The target was a minor tail protein, and the binder was a helical minibinder of 63 residues.

Target sequence: MSRIYNNDGNYDLDLRNSGNGWVGTFGAILRQTVEDITAEGPFGPVEVTFDGGRVLTGTLHGFGSGDYMMRVEGLSIELDRVERFRA

Starting binder sequence: MSSREILRRQWENRRRLFQELAREMGVEIEIDEELPESIQSPRDILAYYSKKLSEIKEKKRAQ

This is the structural model for those sequences.
């Protein structure tokens, strides 16, 4: 069985180390990323760091109850609490 | 709308956002104006812009 897929250019949006934080353009980029990669269904694995260093790895299902939240596995995470997003 | 047209719109939106990010960081980057033919999926877009993000970070650190 061959490997299904490798993404050599893993997307790593680290808002904590940018010097600009997650607001503004970084936030817009994160929102657009969620929208784009889940346009045709769940996407994964992703790794989300949020709420002061909590890490969740799993399938991104899209936005939560509104476009200010993403749903990873069974958890809804507010986009403005995201500190790092890797896909 | 065709899949290619959807991908082109995703490209244009992300290009605009990354150019804005570069301006905020005080660095210059080059991003292809047109969707490259080698880009065939949203994952290809992410790989391309992952390299651009790395370029922005490196140029910022070098300042």
């Amino acid at each position: 069985m061959s490997r299904i897929y490798n993404n050599d250019g893993n997307y790593d949006l680290d808002l904590r180390n940018s010097g600009n934080g997650w607001v503004g353009t970084f936030g817009a980029i994160l929102r657009q990323t969620v929208e784009d990669i889940t346009a045709e269904g769940p996407f994964g694995p992703v790794e989300v760091t949020f709420d002061g260093g909590r890490v969740l790895t799993g399938t991104l299902h899209g936005f939560g109850s509104g476009d200010y939240m993403m749903r990873v596995e069974g958890l809804s995470i507010e986009l403005d609490r995201v500190e790092r997003f890797r896909a | 709308m065709s899949s290619r047209e959807i991908l082109r719109r995703q490209w244009e939106n992300r290009r605009r956002l990354f150019q804005e990010l570069a301006r905020e960081m005080g660095v210059e980057i080059e991003i292809d104006e047109e969707l490259p033919e080698s880009i065939q999926s949203p994952r290809d877009i992410l790989a391309y812009y992952s390299k651009k993000l790395s370029e922005i970070k490196e140029k910022k650190r070098a300042q």

The site centred on a helical stretch of the target from Gly21 to Ile37 and a strand carrying Tyr11, Asp12 and Leu13, with nearby loops around them. Each round made substitutions in the template, meaning the best binder so far. All structures and outcomes came from computation, and none was measured experimentally.

## Round 1: Leu21Tyr and Lys57Asn

The Leu21Tyr and Lys57Asn variant showed a loss in predicted binding relative to the starting template. On binder helix 1, Leu21 had rested against target Thr25, Phe26 and Ile29, while Lys57 on helix 2 only grazed target Asp12 and Asp14. The variant could not be placed reliably. Tyrosine may have been too bulky, but the two effects were not separated.

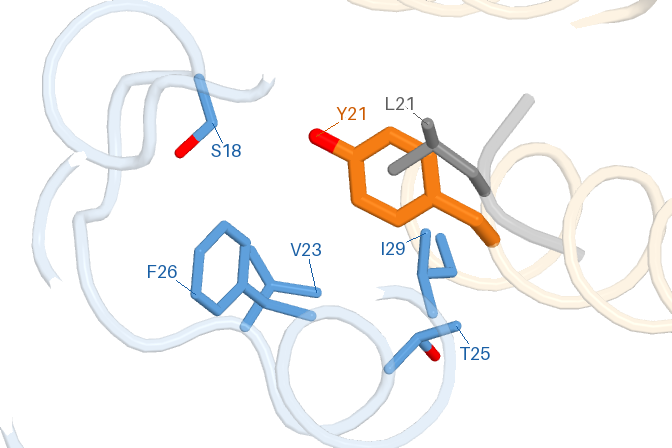
Leu21Tyr, with the old side chain gray, the new one orange, and target residues including Thr25, Phe26 and Ile29 blue. In every panel, a dashed line is a polar contact in that particular model; the text follows the consensus of the predictions, so the two can differ.

## Round 2: Glu24Val and Ala47Thr

Glu24Val with Ala47Thr greatly impaired predicted binding. Binder Glu24 had hydrogen-bonded to target Thr25, which a valine side chain cannot do, and binder Ala47 had no stable contact. No dependable complex emerged, so the missing bond was only a possible cause.

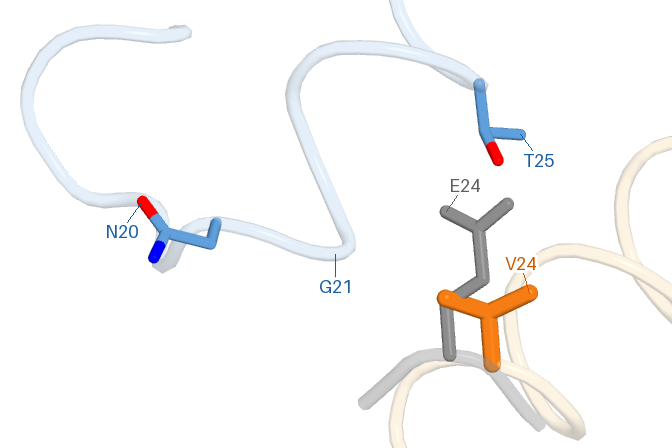
Glu24Val beside target Asn20, Gly21 and Thr25.

## Round 3: Gln10Glu and Ala47Leu

Relative to the template, Gln10Glu with Ala47Leu sharply weakened the modelled association and left the binder's placement uncertain. Binder Gln10 had lain against target Asp36, so glutamate may have brought like charges together. The larger leucine at binder position 47 could also have contributed.

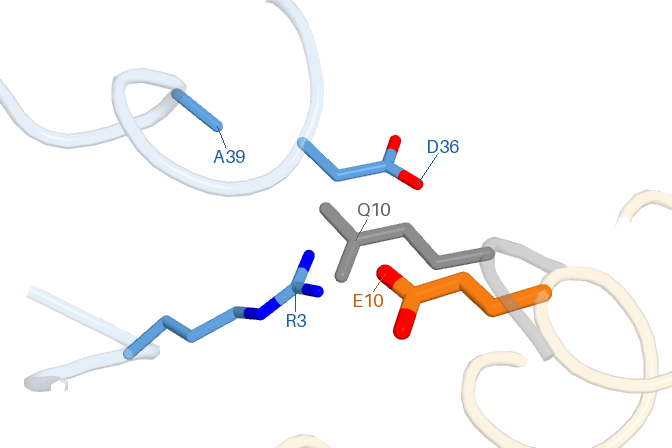
Gln10Glu near target Arg3, Asp36 and Ala39.

## Round 4: Arg14Asn and Glu24Arg

For Arg14Asn with Glu24Arg, the result was a large loss in computed binding. Binder Arg14 had hydrogen-bonded to target Tyr11 and Thr33 and formed a salt bridge with target Asp36. Short, neutral asparagine probably could not span those partners, while Glu24Arg reversed the charge beside target Thr25. There was no trustworthy structure to check either idea.

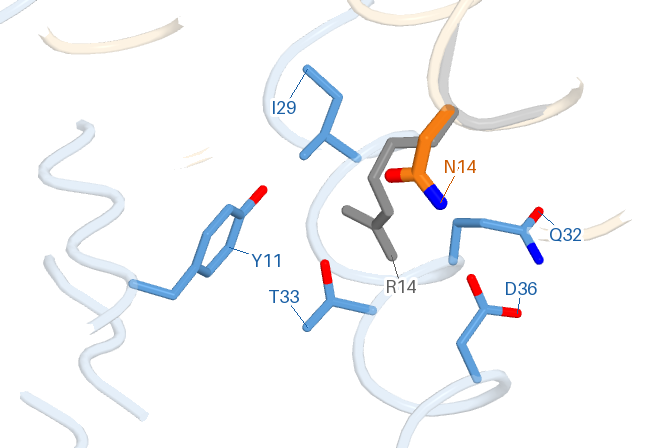
Arg14Asn overlaid on the template's pose, with target Tyr11, Thr33 and Asp36.

## Round 5: Ser50Leu and Lys57Glu

Ser50Leu with Lys57Glu severely impaired predicted binding, and no reliable arrangement was found. Binder Ser50 had sat against target Tyr11 and hydrogen-bonded to the target backbone at Gly9 and Asn10. Leucine added bulk and removed the hydroxyl, and glutamate may have been repelled by target Asp12 and Asp14. Either could explain the loss.

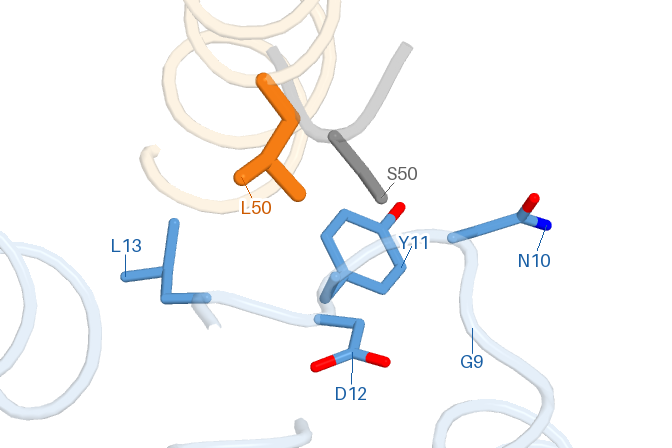
Ser50Leu beside the target segment from Gly9 to Leu13.

## Round 6: Arg43Lys

Arg43Lys left the modelled association about the same, and the template was kept. Binder Arg43 had packed against target Tyr5 and Phe43, whereas lysine only brushed target Phe43 and Ala87. That aromatic packing apparently mattered little when a long, positive side chain remained.

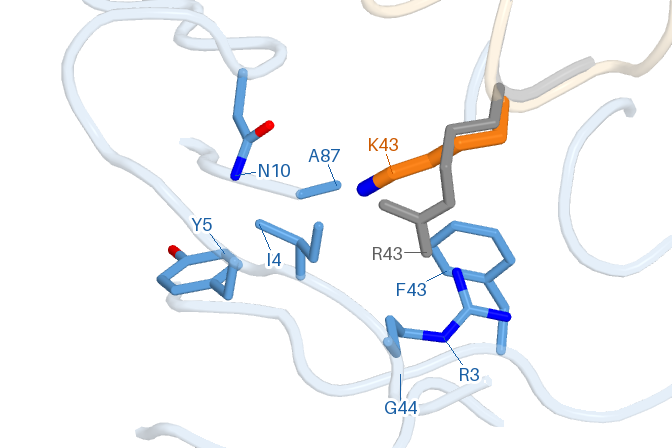
Arg43Lys with target Tyr5, Phe43 and Ala87.

## Round 7: Met25Val and Ala47Phe

The Met25Val and Ala47Phe variant gave a loss in predicted binding. Binder Met25 had skimmed target Ser18, while valine packed against target Trp22 and the new phenylalanine just reached target Asn10. Binder Lys57 gained a hydrogen bond to the backbone of target Asp14. However, binder Arg14 and Arg43 lost packing on target Thr33 and Phe43, respectively, and binder Ser50 lost its bond to target Asn10. These losses may have outweighed the gains.

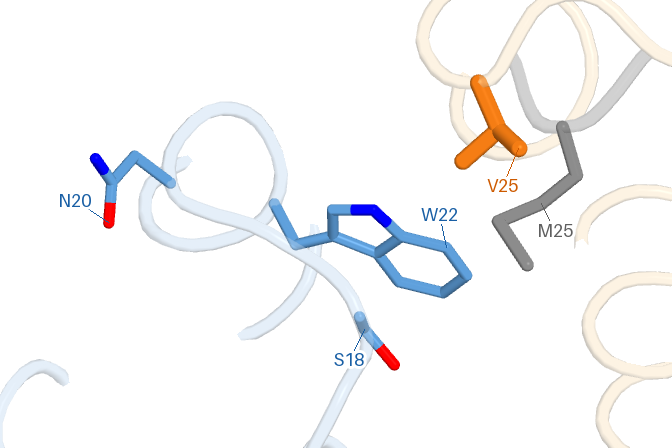
Met25Val near target Ser18, Asn20 and Trp22.

## Round 8: Arg14Trp

Arg14Trp improved predicted binding, and the variant became the template. Arginine's salt bridge and its hydrogen bonds to target Tyr11 and Thr33 gave way to packing against target Tyr11, Gln32 and Thr33 and a hydrogen bond to target Asp36. The indole probably suited this spot because it offered a broad surface while still donating a bond to the acid. Binder Lys57 also gained a hydrogen bond to the backbone of target Asp14.

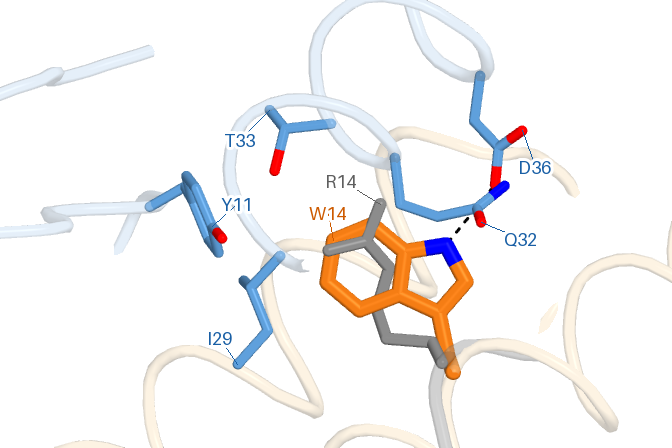
Arg14Trp among target Tyr11, Gln32, Thr33 and Asp36.

## Round 9: Leu21Met and Arg43Pro

Relative to the new template, Leu21Met with Arg43Pro greatly weakened the computed association. Methionine kept target Ile29 but exchanged target Thr25 and Phe26 for Trp22. Proline gave up the contact with target Phe43 and may have disturbed binder helix 2. A new hydrogen bond from binder Gln10 to target Asp36 did not compensate.

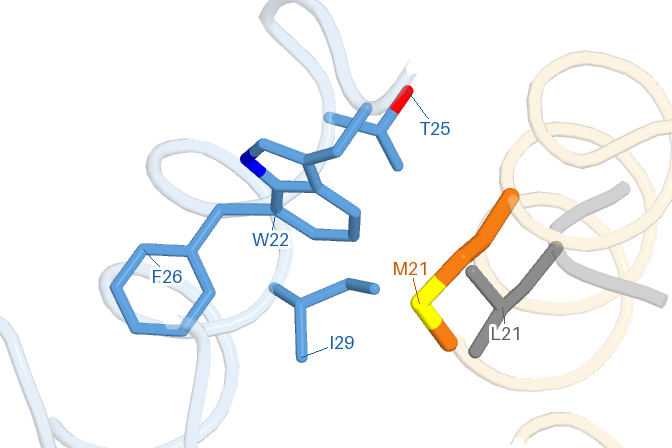
Leu21Met with target Trp22, Thr25, Phe26 and Ile29.

## Round 10: Leu21Met and Leu53Val

Pairing Leu21Met with Leu53Val produced a large loss in predicted binding, with no credible bound structure. Binder Leu53 had packed against target Leu13, which the shorter valine might not reach. Leu21Met, again replacing the leucine on the target helix, was also suspect, but it was not tested alone.

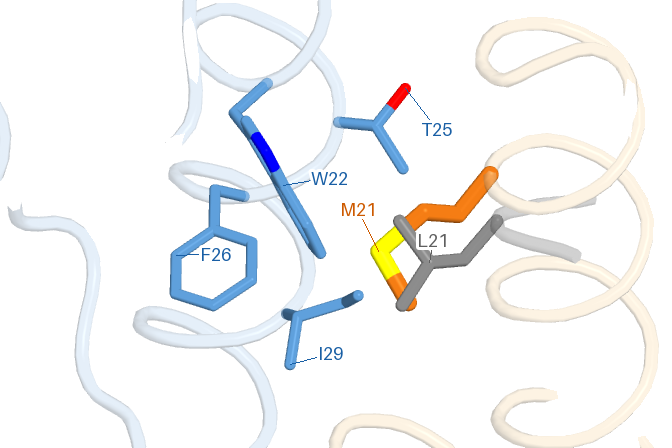
Leu21Met facing target Trp22, Thr25, Phe26 and Ile29.

## Round 11: Glu24Met

Glu24Met strongly impaired modelled binding. The hydrogen bond to target Thr25 was reduced to a glancing contact, although binder Ser50 gained a bond to the backbone of target Asp12. This single substitution suggested that the threonine needed a good hydrogen-bond acceptor in this pose, consistent with the earlier valine and arginine variants.

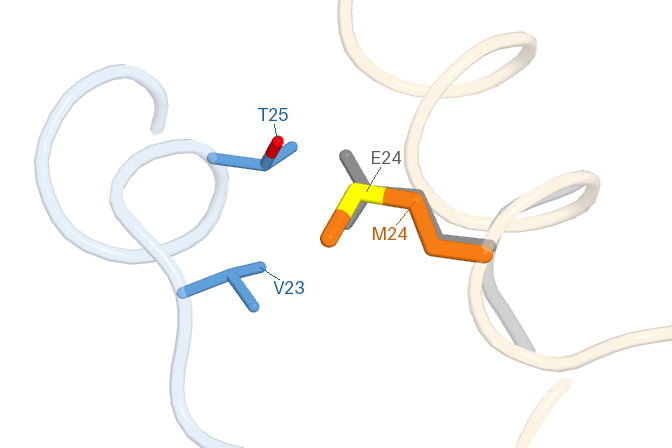
Glu24Met beside target Val23 and Thr25.

## Round 12: Lys57Leu

Lys57Leu did not appreciably alter the predicted association and was not carried forward. Lysine's hydrogen bond to the backbone of target Asp14 was replaced by packing against target Ser18, and binder Ser50 gained a bond to the backbone of target Asp12. The exchange appeared roughly even.

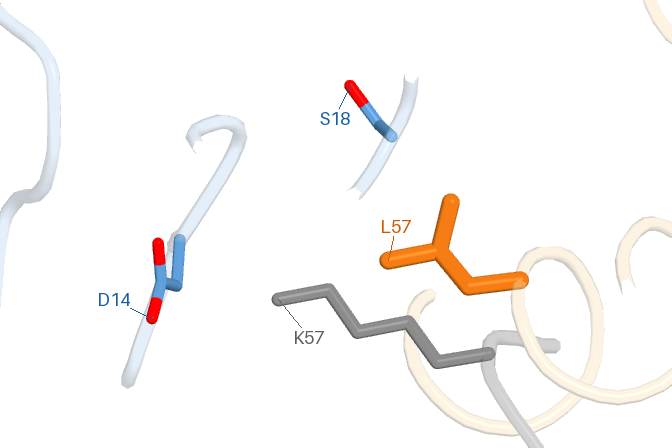
Lys57Leu near target Asp14 and Ser18.

## Round 13: Leu21Asn

For Leu21Asn, the result was a large loss in computed binding. Asparagine still touched target Thr25 but lost target Phe26 and Ile29. Binder Trp14 and Leu17 also lost packing on target Tyr11 and Gln32, respectively, while binder Leu46 and Leu53 gained target Thr33 and Trp22. The hydrophobic patch seemed to prefer leucine's branched, nonpolar shape, which also fitted the tyrosine and methionine results.

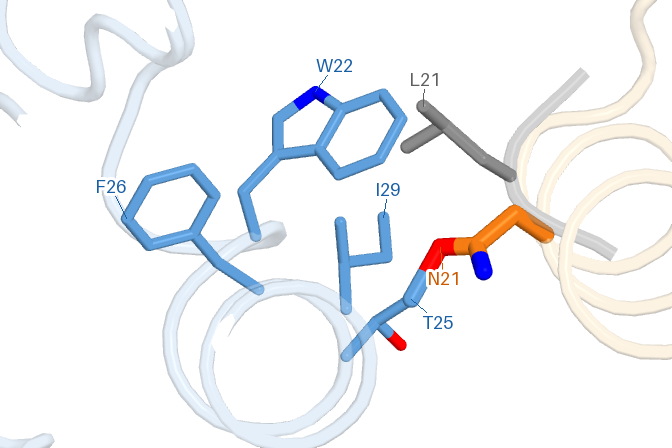
Leu21Asn with target Trp22, Thr25, Phe26 and Ile29.

## Round 14: Trp14Met and Ser50Asp

Trp14Met with Ser50Asp heavily impaired predicted binding and left the pose unresolved. Methionine lacked the ring that had covered target Tyr11, Gln32 and Thr33, and could not donate a hydrogen bond to target Asp36. Aspartate put a charge where serine had bonded to the backbone of target Asn10.

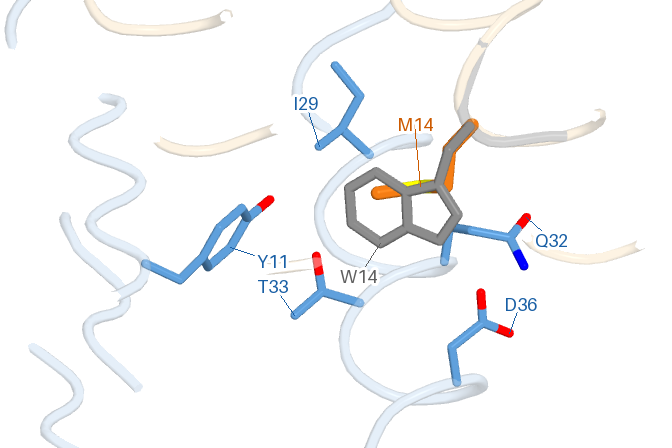
Trp14Met overlaid on the template's pose, with target Tyr11, Gln32, Thr33 and Asp36.

## Round 15: Ser50Asp

Relative to the template, Ser50Asp alone weakened the modelled association. Aspartate stayed against target Tyr11, but the backbone hydrogen bond moved from target Asn10 to Asp12. A small neutral hydroxyl probably suited this site better than a carboxylate beside another acid. The loss was milder than in round 14, suggesting that Trp14Met had added harm there.

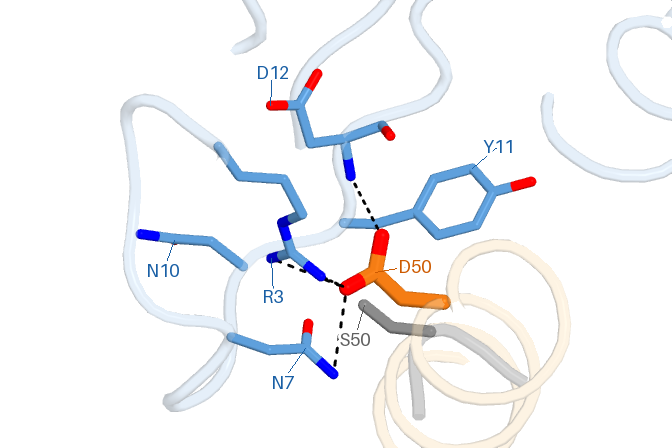
Ser50Asp beside target Asn10, Tyr11 and Asp12.

## Round 16: Leu46Ile and Arg61Asn

The Leu46Ile and Arg61Asn variant gave a large gain in predicted binding and became the template. Isoleucine kept leucine's packing on target Tyr11 and Ile37 and added target Asp36. Binder position 61 had no lasting contact before or after.

The pose shifted, bringing binder Leu21, Glu24 and Pro42 against target Trp22, Gly21 and Ala39, respectively. Binder Gln10 and Leu21 lost packing on target Asp36 and Phe26, and binder Lys57 lost its bond to target Asp14. Isoleucine's branching may have reseated the helices, but neither substitution was isolated.

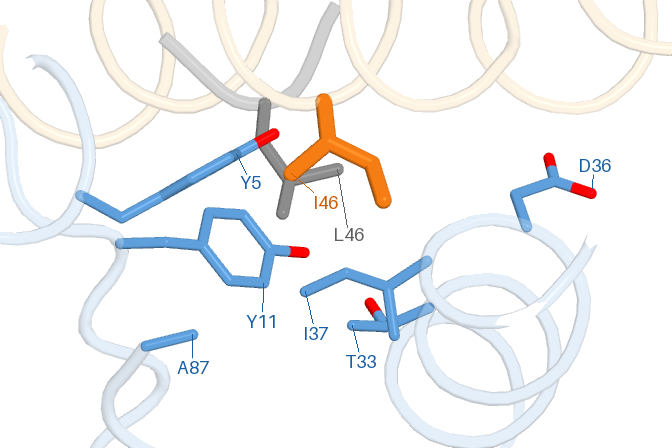
Leu46Ile among target Tyr11, Asp36 and Ile37.

## The resulting design

The best design carried Arg14Trp, Leu46Ile and Arg61Asn. Its predicted binding was far better than the starting binder's, and its interface was modelled with confidence.

Final binder sequence: MSSREILRRQWENWRRLFQELAREMGVEIEIDEELPESIQSPRDIIAYYSKKLSEIKEKKNAQ

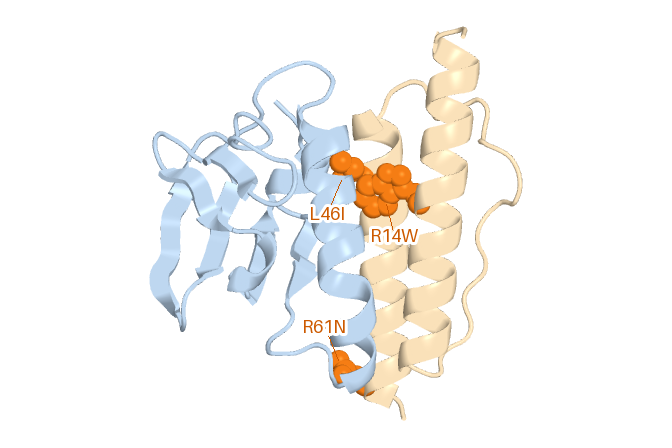
The whole final complex, with the target pale blue, the binder pale orange and the substituted side chains as orange spheres.

On binder helix 1, the predictions favored tryptophan at position 14, packed against target Gln32 and Thr33 and, like binder Gln10, hydrogen-bonded to target Asp36. Nonpolar binder Leu17, Phe18, Leu21 and Met25 together covered target Ile29 and Trp22. Glutamate was favored at binder position 24, although it ended against target Gly21 without its earlier hydrogen bond.

On binder helix 2, they favored isoleucine at 46 against target Tyr11 and Ile37, tested only alongside asparagine at 61, and a small hydroxyl at 50 for the backbone of target Asn10. Binder Leu53 covered target Leu13 and Trp22. Binder Arg43 finished bonded to the target backbone and binder Lys57 salt-bridged to target Asp12, though lysine and leucine, respectively, had been tolerated before the shift.

The clearest things to avoid in the binder, by these predictions, were a short polar residue at 21, a nonpolar one at 24 and an acid at 50. Larger residues at 47, proline at 43 and valine at 53 appeared only in paired losses, so the case against them was weaker.